Mutating a minibinder against a Bacillus coahuilensis HIT family hydrolase

Target, the hydrolase or possibly one domain of it: MIETCFGCRLANKEEPVHMIWENDYVSCFLDHLPFNDGHVLILPKKHVRYLHEMDETTLMEVMGAVQLISAGVHQAFEPDGITICQNGGSFDDLTHFHMHVVPRCKGQDFAEFYREDTEEAAANSTRLLETKDKLVKAILHCEVGVK

Starting binder, 94 residues: GKITEKYRATARELETGKYKGYALVKAYEGDKKEPKAFAYIKLSEIEPSPNASDEYLRDRAREQIRENFGDDQDEDLIEVATDALFDLILELLQ

Computed backbone of the complex, before any changes:
Amino acid sequence: MIETCFGCRLANKEEPVHMIWENDYVSCFLDHLPFNDGHVLILPKKHVRYLHEMDETTLMEVMGAVQLISAGVHQAFEPDGITICQNGGSFDDLTHFHMHVVPRCKGQDFAEFYREDTEEAAANSTRLLETKDKLVKAILHCEVGVK
Amino acid sequence: GKITEKYRATARELETGKYKGYALVKAYEGDKKEPKAFAYIKLSEIEPSPNASDEYLRDRAREQIRENFGDDQDEDLIEVATDALFDLILELLQ
């Protein structure tokens, strides 16, 4: 299962990722096809497809990570808002539960994030590395301030 | 003697929904396990066609590698990654 699930491979670094934060339960890394700079995916390291299948410990760790990443995105990018969502079932494009934390900007159409023909933010290895460095620094600051 | 840094690269078509129609291109320095650079490249941006020349397809692949790997990569690394992507494109057109 893990070897054939792309989400598992990403969450467990069997495929390359721009990791922002991780612990024994969760991996938080940049979406490689971001809607905006700072678009982060949060995955449990164990294979979980559906929210209702997730044990309480993993659930709390995932949601704690969402909280931390959201704070870091606010600090690093000062977005006009943040979309936090999960797309399940046929709309889960990694075959693995993942939460999105997406910086949002007033000039962009609100529904644009969900359009099939959405133009992605121009992202390359250099830009993604810069975003990673910015978020990693912001997350360290948020950990001290929150906890 | 002089020792020139050796690069290697792989390119793989992805079939997962989010990345369907993309290639994952990874370039490595020597025998290191972690890629020096990697990118998810949308194959439709190359506009592959059976009638396109090899030179055209390679130039398009190079353009995509440069755009996705960034401006600060060694040219030898860009070329090895381009070769890997180009070989994948030719395989897919067969």
């Amino acid at each position: 299962m893990i070897e054939t699930c792309f989400g598992c491979r990403l969450a467990n670094k069997e495929e390359p990722v721009h990791m922002i934060w991780e612990n024994d339960y969760v991996s938080c890394f940049l979406d490689h096809l971001p809607f905006n700079d700072g678009h982060v995916l949060i995955l449990p390291k164990k294979h979980v497809r559906y929210l209702h299948e997730m044990d309480e410990t993993t659930l709390m760790e995932v949601m704690g990570a969402v909280q931390l990443i959201s704070a870091g995105v606010h600090q690093a990018f000062e977005p006009d808002g943040i979309t936090i969502c999960q797309n399940g079932g046929s709309f889960d494009d990694l075959t693995h539960f993942h939460m999105h934390v997406v910086p949002r900007c007033k000039g962009q159409d609100f529904a644009e994030f969900y359009r099939e023909d959405t133009e992605e933010a121009a992202a390359n290895s250099t830009r993604l590395l810069e975003t990673k460095d910015k978020l990693v620094k912001a997350i360290l600051h948020c950990e001290v301030g929150v906890k | 003697g002089k020792i020139t840094e050796k690069y290697r690269a792989t390119a793989r078509e992805l079939e997962t929904g989010k990345y369907k129609g993309y290639a994952l291109v990874k370039a490595y320095e020597g025998d290191k396990k972690e890629p020096k650079a990697f990118a998810y490249i949308k194959l439709s941006e190359i506009e592959p066609s059976p009638n396109a020349s090899d030179e055209y397809l390679r130039d398009r692949a190079r353009e995509q590698i440069r755009e996705n790997f960034g401006d600060d990569q060694d040219e030898d690394l860009i070329e090895v990654a381009t070769d890997a992507l180009f070989d994948l494109i030719l395989e897919l057109l067969q």

The site combines helical target residues (Phe6, Arg9, Leu10, Ser125, Thr126, Leu129) with loop residues, including Glu15 to His18, Asp31 to Leu33, Asp93 and Asn124. The binder meets it with three strands, their loops and the end of its first helix. All structures here are computed, and every effect on binding comes from calculation rather than experiment. Each design is built on, and compared with, the best one so far, which I call the incumbent.

Design 1. Against the target, Leu24Val/Ala39Ser is predicted to perform better than the starting binder. On the binder's second strand, Val24 packs against target Pro16, as leucine did. Ser39, on the third strand, grazes target His32 and Ser125, where alanine had no steady contact. Binder Tyr40 now also packs on Pro16, so the smaller valine may let the sheet settle more closely, though the two mutations can't be separated. The gain comes despite binder Glu67 losing its backbone hydrogen bond to target Asn124 and binder Arg12 approaching the like-charged target Arg9. This becomes the incumbent.

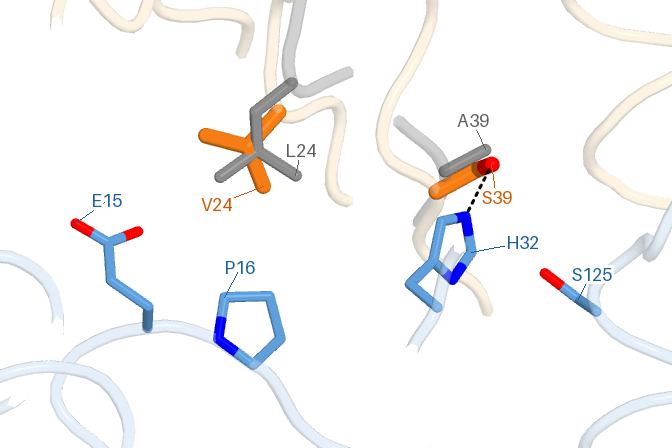
Leu24Val/Ala39Ser beside target Glu15, Pro16, His32 and Ser125, with old side chains in gray, new ones in orange and target residues in blue. Dashes in these pictures mark polar contacts in a single prediction; some don't hold up in repeat predictions, and the text doesn't count them.

Design 2. The model suggests that Phe38Leu/Glu67Ser severely hinders recognition of the target. No reliable pose emerges, so there are no new contacts to inspect. In the incumbent, the binder's third-strand Phe38 lies against target Pro16, Val17 and His18 while its backbone hydrogen bonds to Ser125. Binder Glu67, in the first helix, only brushes Asn124. I suspect the loss of the broad, flat ring, which leucine cannot reproduce despite being hydrophobic.

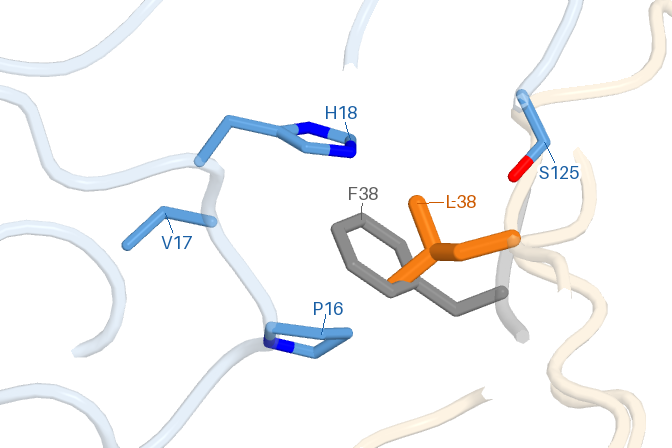
Phe38Leu with target Pro16, Val17, His18 and Ser125.

Design 3. A quick pass on Val24Asn/Glu67Leu predicts that it hurts binding. Binder Asn24 gives up packing on target Pro16 for a hydrogen bond to Glu15, while Leu67 stays as marginal to Asn124 as glutamate was. Binder Tyr40 loses both its packing on Pro16 and its hydrogen bond to that residue's backbone. New contacts, including a salt bridge from binder Lys26 to Glu15, apparently don't compensate. The nonpolar proline ring probably suits a nonpolar neighbour better.

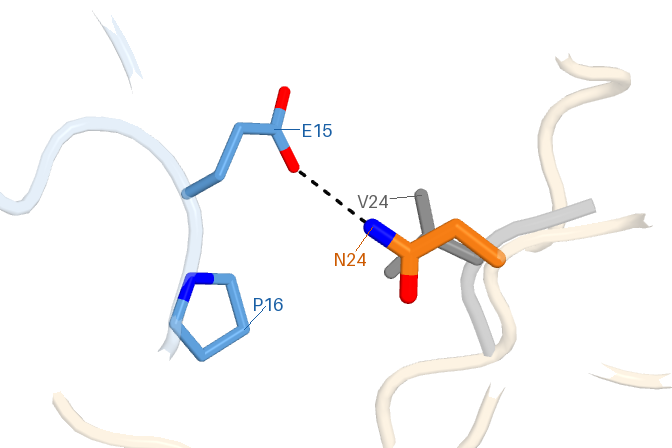
Val24Asn with target Glu15 and Pro16.

Design 4. With Lys32Glu/Asn68Tyr, binding is expected to stay level with the incumbent. Binder loop position 32 makes no steady target contact with either charge. In the first helix, Tyr68 adds packing on target Ala122 and keeps the hydrogen bonds that Asn68 made to Ser125. Those come from the binder's backbone, which may be why such a different side chain is accommodated. Neither mutation is kept.

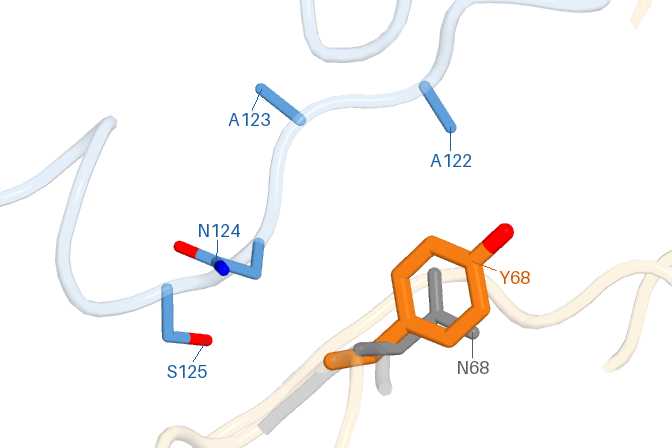
Asn68Tyr beside target Ala122 to Ser125.

Design 5. Phe38Gln/Tyr40Gln is predicted to be a far weaker binder than the incumbent, and the model cannot place it with confidence. Both aromatics leave the binder's third strand: Phe38, which covered target Pro16 to His18, and Tyr40, which packed on Pro16 and His32 and hydrogen bonded to the Pro16 backbone. Glutamine can form hydrogen bonds, but it is flexible and polar, and is probably a poor substitute for rigid rings against this surface.

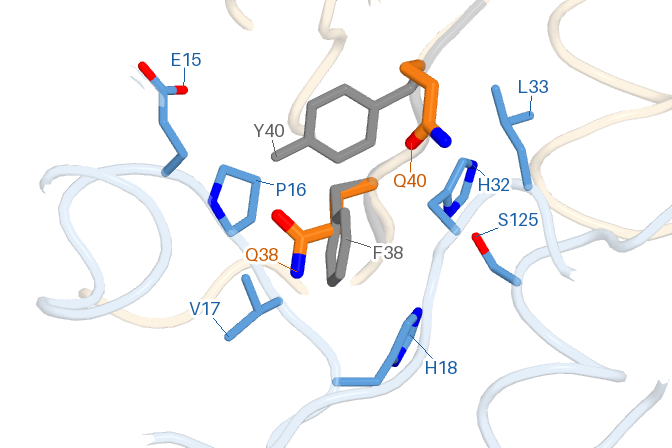
Phe38Gln/Tyr40Gln laid onto the earlier design's pose, with target Glu15 to His18, His32, Leu33 and Ser125.

Design 6. Tyr19Pro/Asn68Tyr is predicted to perform on par with the incumbent. The binder's loop residue Tyr19 packed on target Phe6 and Leu33, whereas proline just skims Asp93. Tyr68 packs on target Ala121 and keeps the backbone-to-backbone bond with Ser125. Binder Lys18 loses its salt bridge to target Asp31, but binder Tyr40 picks up Phe6 and other packing appears, so gains and losses may cancel. The incumbent stays.

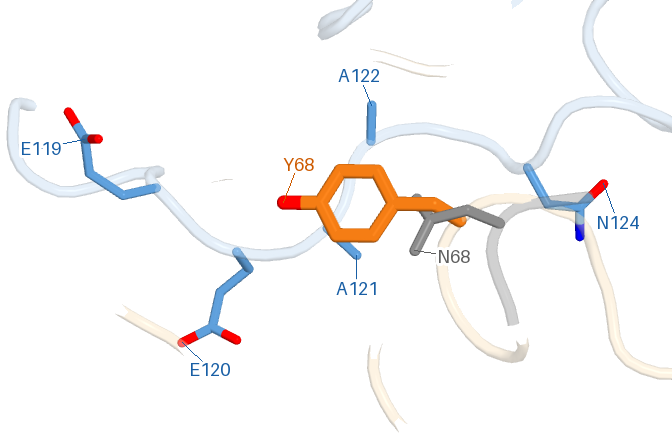
Asn68Tyr beside target Glu119 to Ala122 and Asn124.

Design 7. The model suggests that Lys18Ile/Tyr22Phe hinders recognition. Lys18, in a binder loop, formed a salt bridge with target Asp31, packed on Leu33 and Asp93, and paired backbones with Asp93. Isoleucine retains only the Asp93 packing. On the second strand, Phe22 still packs on Leu33 but lacks the hydroxyl that bonded to target Glu120. Both mutations remove a polar partner from an acidic part of the target, and either could account for the drop.

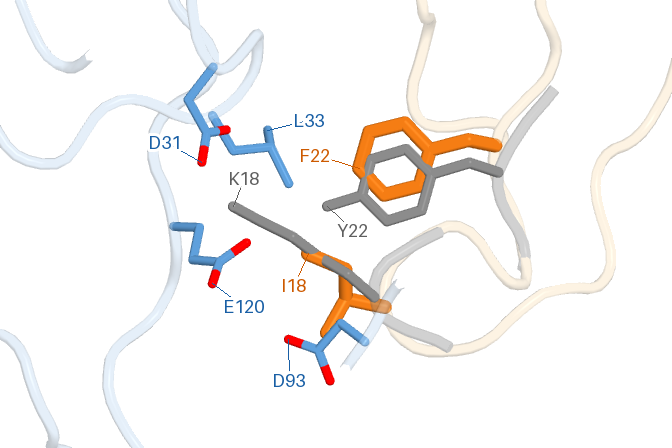
Lys18Ile/Tyr22Phe with target Asp31, Leu33, Asp93 and Glu120.

Design 8. A first look at Thr16Glu/Tyr19Ile predicts that it hurts binding badly. In this binder loop, Thr16 packed on target Phe6, and Tyr19 on Phe6 and Leu33. Neither replacement makes steady contact, and the pose shifts. Binder Leu14 also leaves Phe6 and Lys18 loses its Asp31 salt bridge, although binder Tyr22 and Tyr40 move onto Phe6. Design 6 gave up Tyr19 without a net cost, so losing that ring is unlikely to be the whole story. A charge near Phe6, or a β-branched residue at 19, may unsettle the loop.

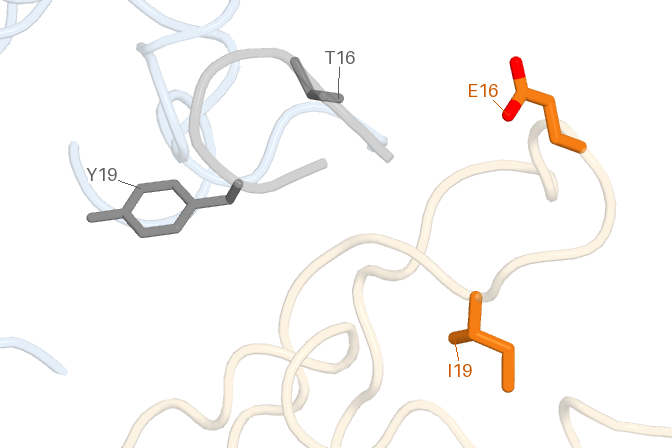
Thr16Glu/Tyr19Ile, with the old binder laid onto the new pose and no target residue close enough to draw.

Design 9. With Ala37Ile/Glu45Lys, binding is expected to increase relative to the incumbent. Neither original binder residue had steady target contact. Ile37, on the third strand, now packs on target Ser125, and loop residue Lys45 lightly touches Glu119. Binder Phe69, through its backbone, and Gln73 also gain hydrogen bonds to target Thr126. Isoleucine suits a strand and plausibly fills a gap beside this target helix, while lysine may complement the nearby acid. The pair is carried forward together as the new incumbent.

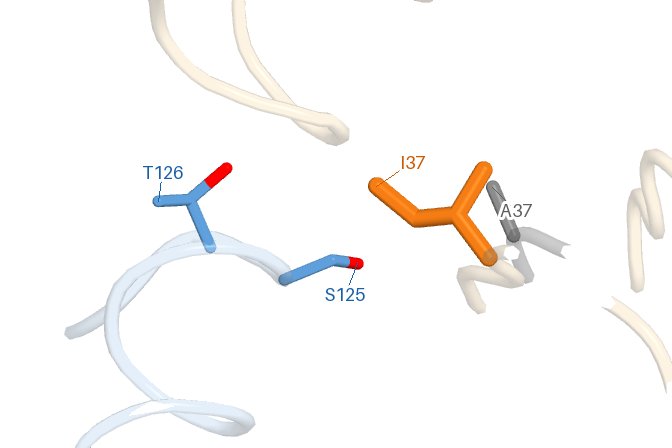
Ala37Ile with target Ser125 and Thr126.

Design 10. Thr16Glu/Asn68Tyr is predicted to be a weaker binder than the incumbent. Binder position 16 now has no steady contact before or after mutation, and Tyr68 keeps the backbone bonds to target Ser125, so the direct contacts don't explain it. Nearby, Thr126 loses its backbone pairing with binder Phe69 and its bond to Gln73. Tyr68 was tolerated in designs 4 and 6, so either Glu16 is the problem or the newer interface accommodates tyrosine less well.

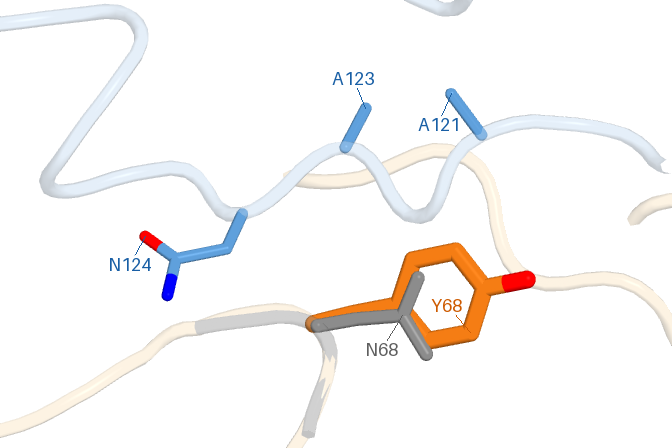
Asn68Tyr with target Ala121, Ala123 and Asn124.

Design 11. Ile37Gln/Phe38Met is predicted to perform far worse than the incumbent, with no trustworthy pose. These adjacent binder strand positions supplied the packing on target Ser125 and on Pro16 to His18. Methionine is hydrophobic, but flexible and without a ring. Leucine, glutamine and methionine at 38 have all left the model without a dependable complex, which strongly implicates Phe38, though each came with a second mutation.

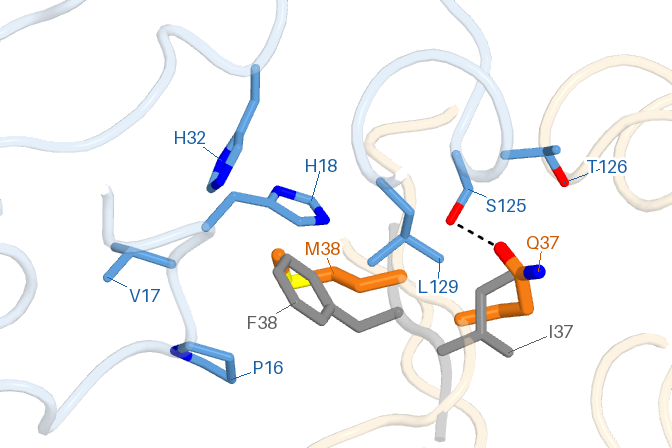
Ile37Gln/Phe38Met with target Pro16 to His18, His32, Ser125, Thr126 and Leu129.

Design 12. The model suggests that Lys18Arg/Tyr40Pro greatly hinders recognition. Binder Arg18 preserves the salt bridges that lysine makes in the incumbent to target Asp31 and Asp93, but loses the backbone pairing with Asp93. Binder Pro40 packs on target His32 and Leu33, yet Tyr40's hydrogen bonds to Pro16 and His32 are gone, and neither position 40 nor Val24 packs on Pro16 any longer. Proline is the likelier cause, since it has no aromatic ring or backbone NH and tends to distort a strand.

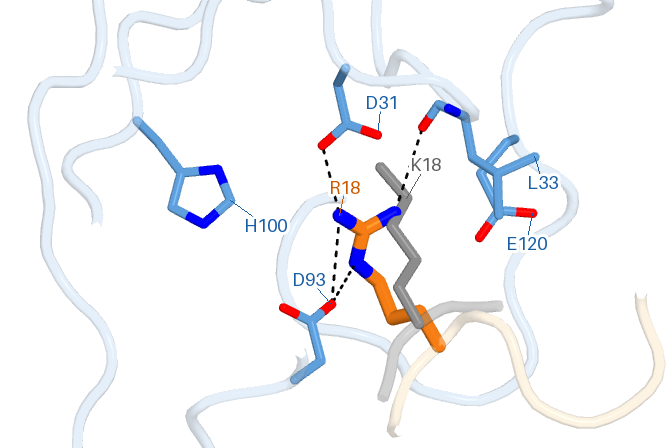
Lys18Arg, with the old binder laid onto the new pose, beside target Asp31, Leu33, Asp93, His100 and Glu120.

Design 13. A quick pass on Val24Glu/Glu67Ala predicts a large loss of binding. Binder Glu24 abandons the packing on target Pro16 and puts a negative charge next to Glu15, while binder Tyr40 loses its bond to the Pro16 backbone. Ala67 remains at the fringe of target Asn124. Repulsion added to lost packing could explain why this drop is steeper than the one with Asn24.

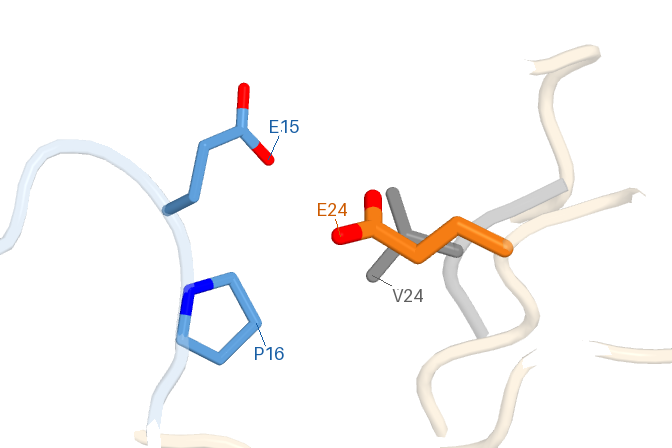
Val24Glu with target Glu15 and Pro16.

Design 14. With Lys45Ser/Gln73Asn, binding is expected to stay level. In the binder's loops, Ser45 gives up lysine's faint contact with target Glu119, and the shorter Asn73 reaches Thr126 only marginally, without glutamine's hydrogen bond. Neither interaction seems essential, which hints that Ile37 mattered more in design 9. The incumbent stays.

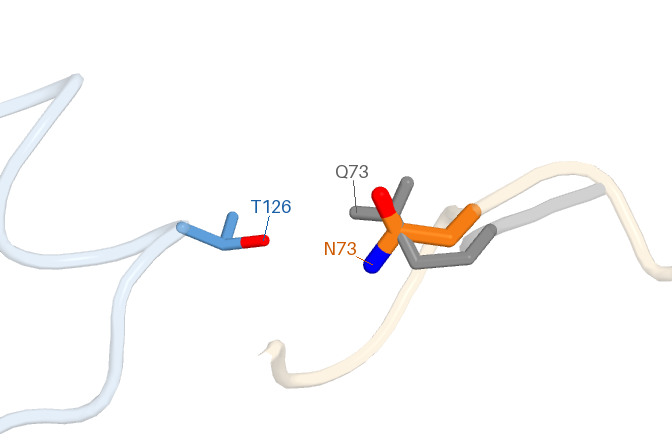
Gln73Asn with target Thr126.

Design 15. Glu67Asp/Asn68Leu is predicted to be a weaker binder than the incumbent. In the binder's helix, Asp67 still only brushes target Asn124, and Leu68 adds packing on Ala122 while keeping the backbone bonds to Ser125. As in design 10, Thr126 loses its backbone pairing with binder Phe69 and its bond to Gln73. The Gln73 bond looked dispensable in design 14, so the Phe69 pairing is the more plausible loss to matter.

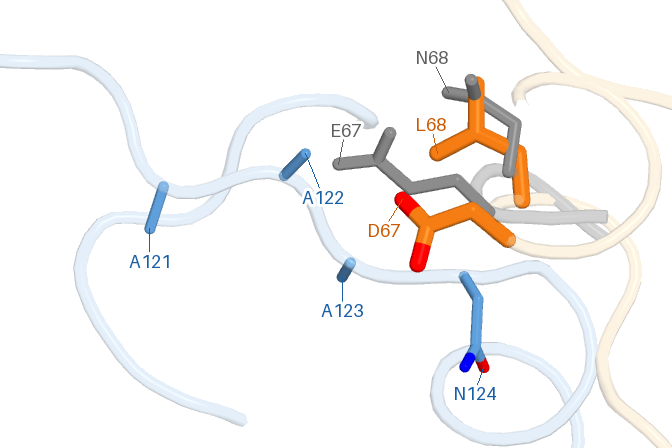
Glu67Asp/Asn68Leu beside target Ala121 to Asn124.

The best overall is design 9, carrying Leu24Val/Ala37Ile/Ala39Ser/Glu45Lys. It has a confidently modelled interface and is predicted to bind far better than the starting binder.

Final sequence: GKITEKYRATARELETGKYKGYAVVKAYEGDKKEPKIFSYIKLSKIEPSPNASDEYLRDRAREQIRENFGDDQDEDLIEVATDALFDLILELLQ

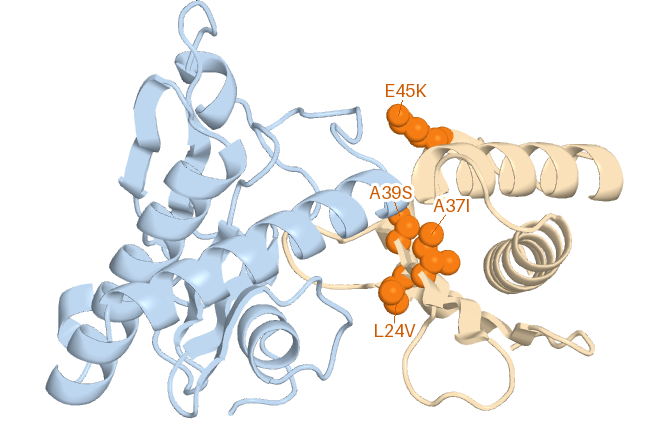
The whole final complex, with the target in pale blue, the binder in pale orange and side chains that differ from the start as orange spheres.

So what does this target want? Every design changed two positions, so individual assignments are inferences. The predictions most clearly favor aromatics at binder positions 38 and 40, covering target Pro16 to His18 and His32, with the Tyr40 hydroxyl reaching the Pro16 backbone. They favor a compact hydrophobe such as valine at 24 against Pro16, isoleucine at 37 against Ser125, and a positive side chain at 18 facing Asp31 and Asp93. They also favor keeping the backbone of binder residues 68 and 69 paired with target Ser125 and Thr126, while positions 32, 45 and 73 look more forgiving.

The predictions argue against nonaromatic residues at 38, glutamine or proline at 40, polar and especially acidic residues at 24, and glutamate at 16. Bulkier residues at 68 bring no predicted gain. Binder Glu67 is also best left alone: it makes little contact, but every design that replaced it ranked lower, even if the accompanying mutation may be responsible.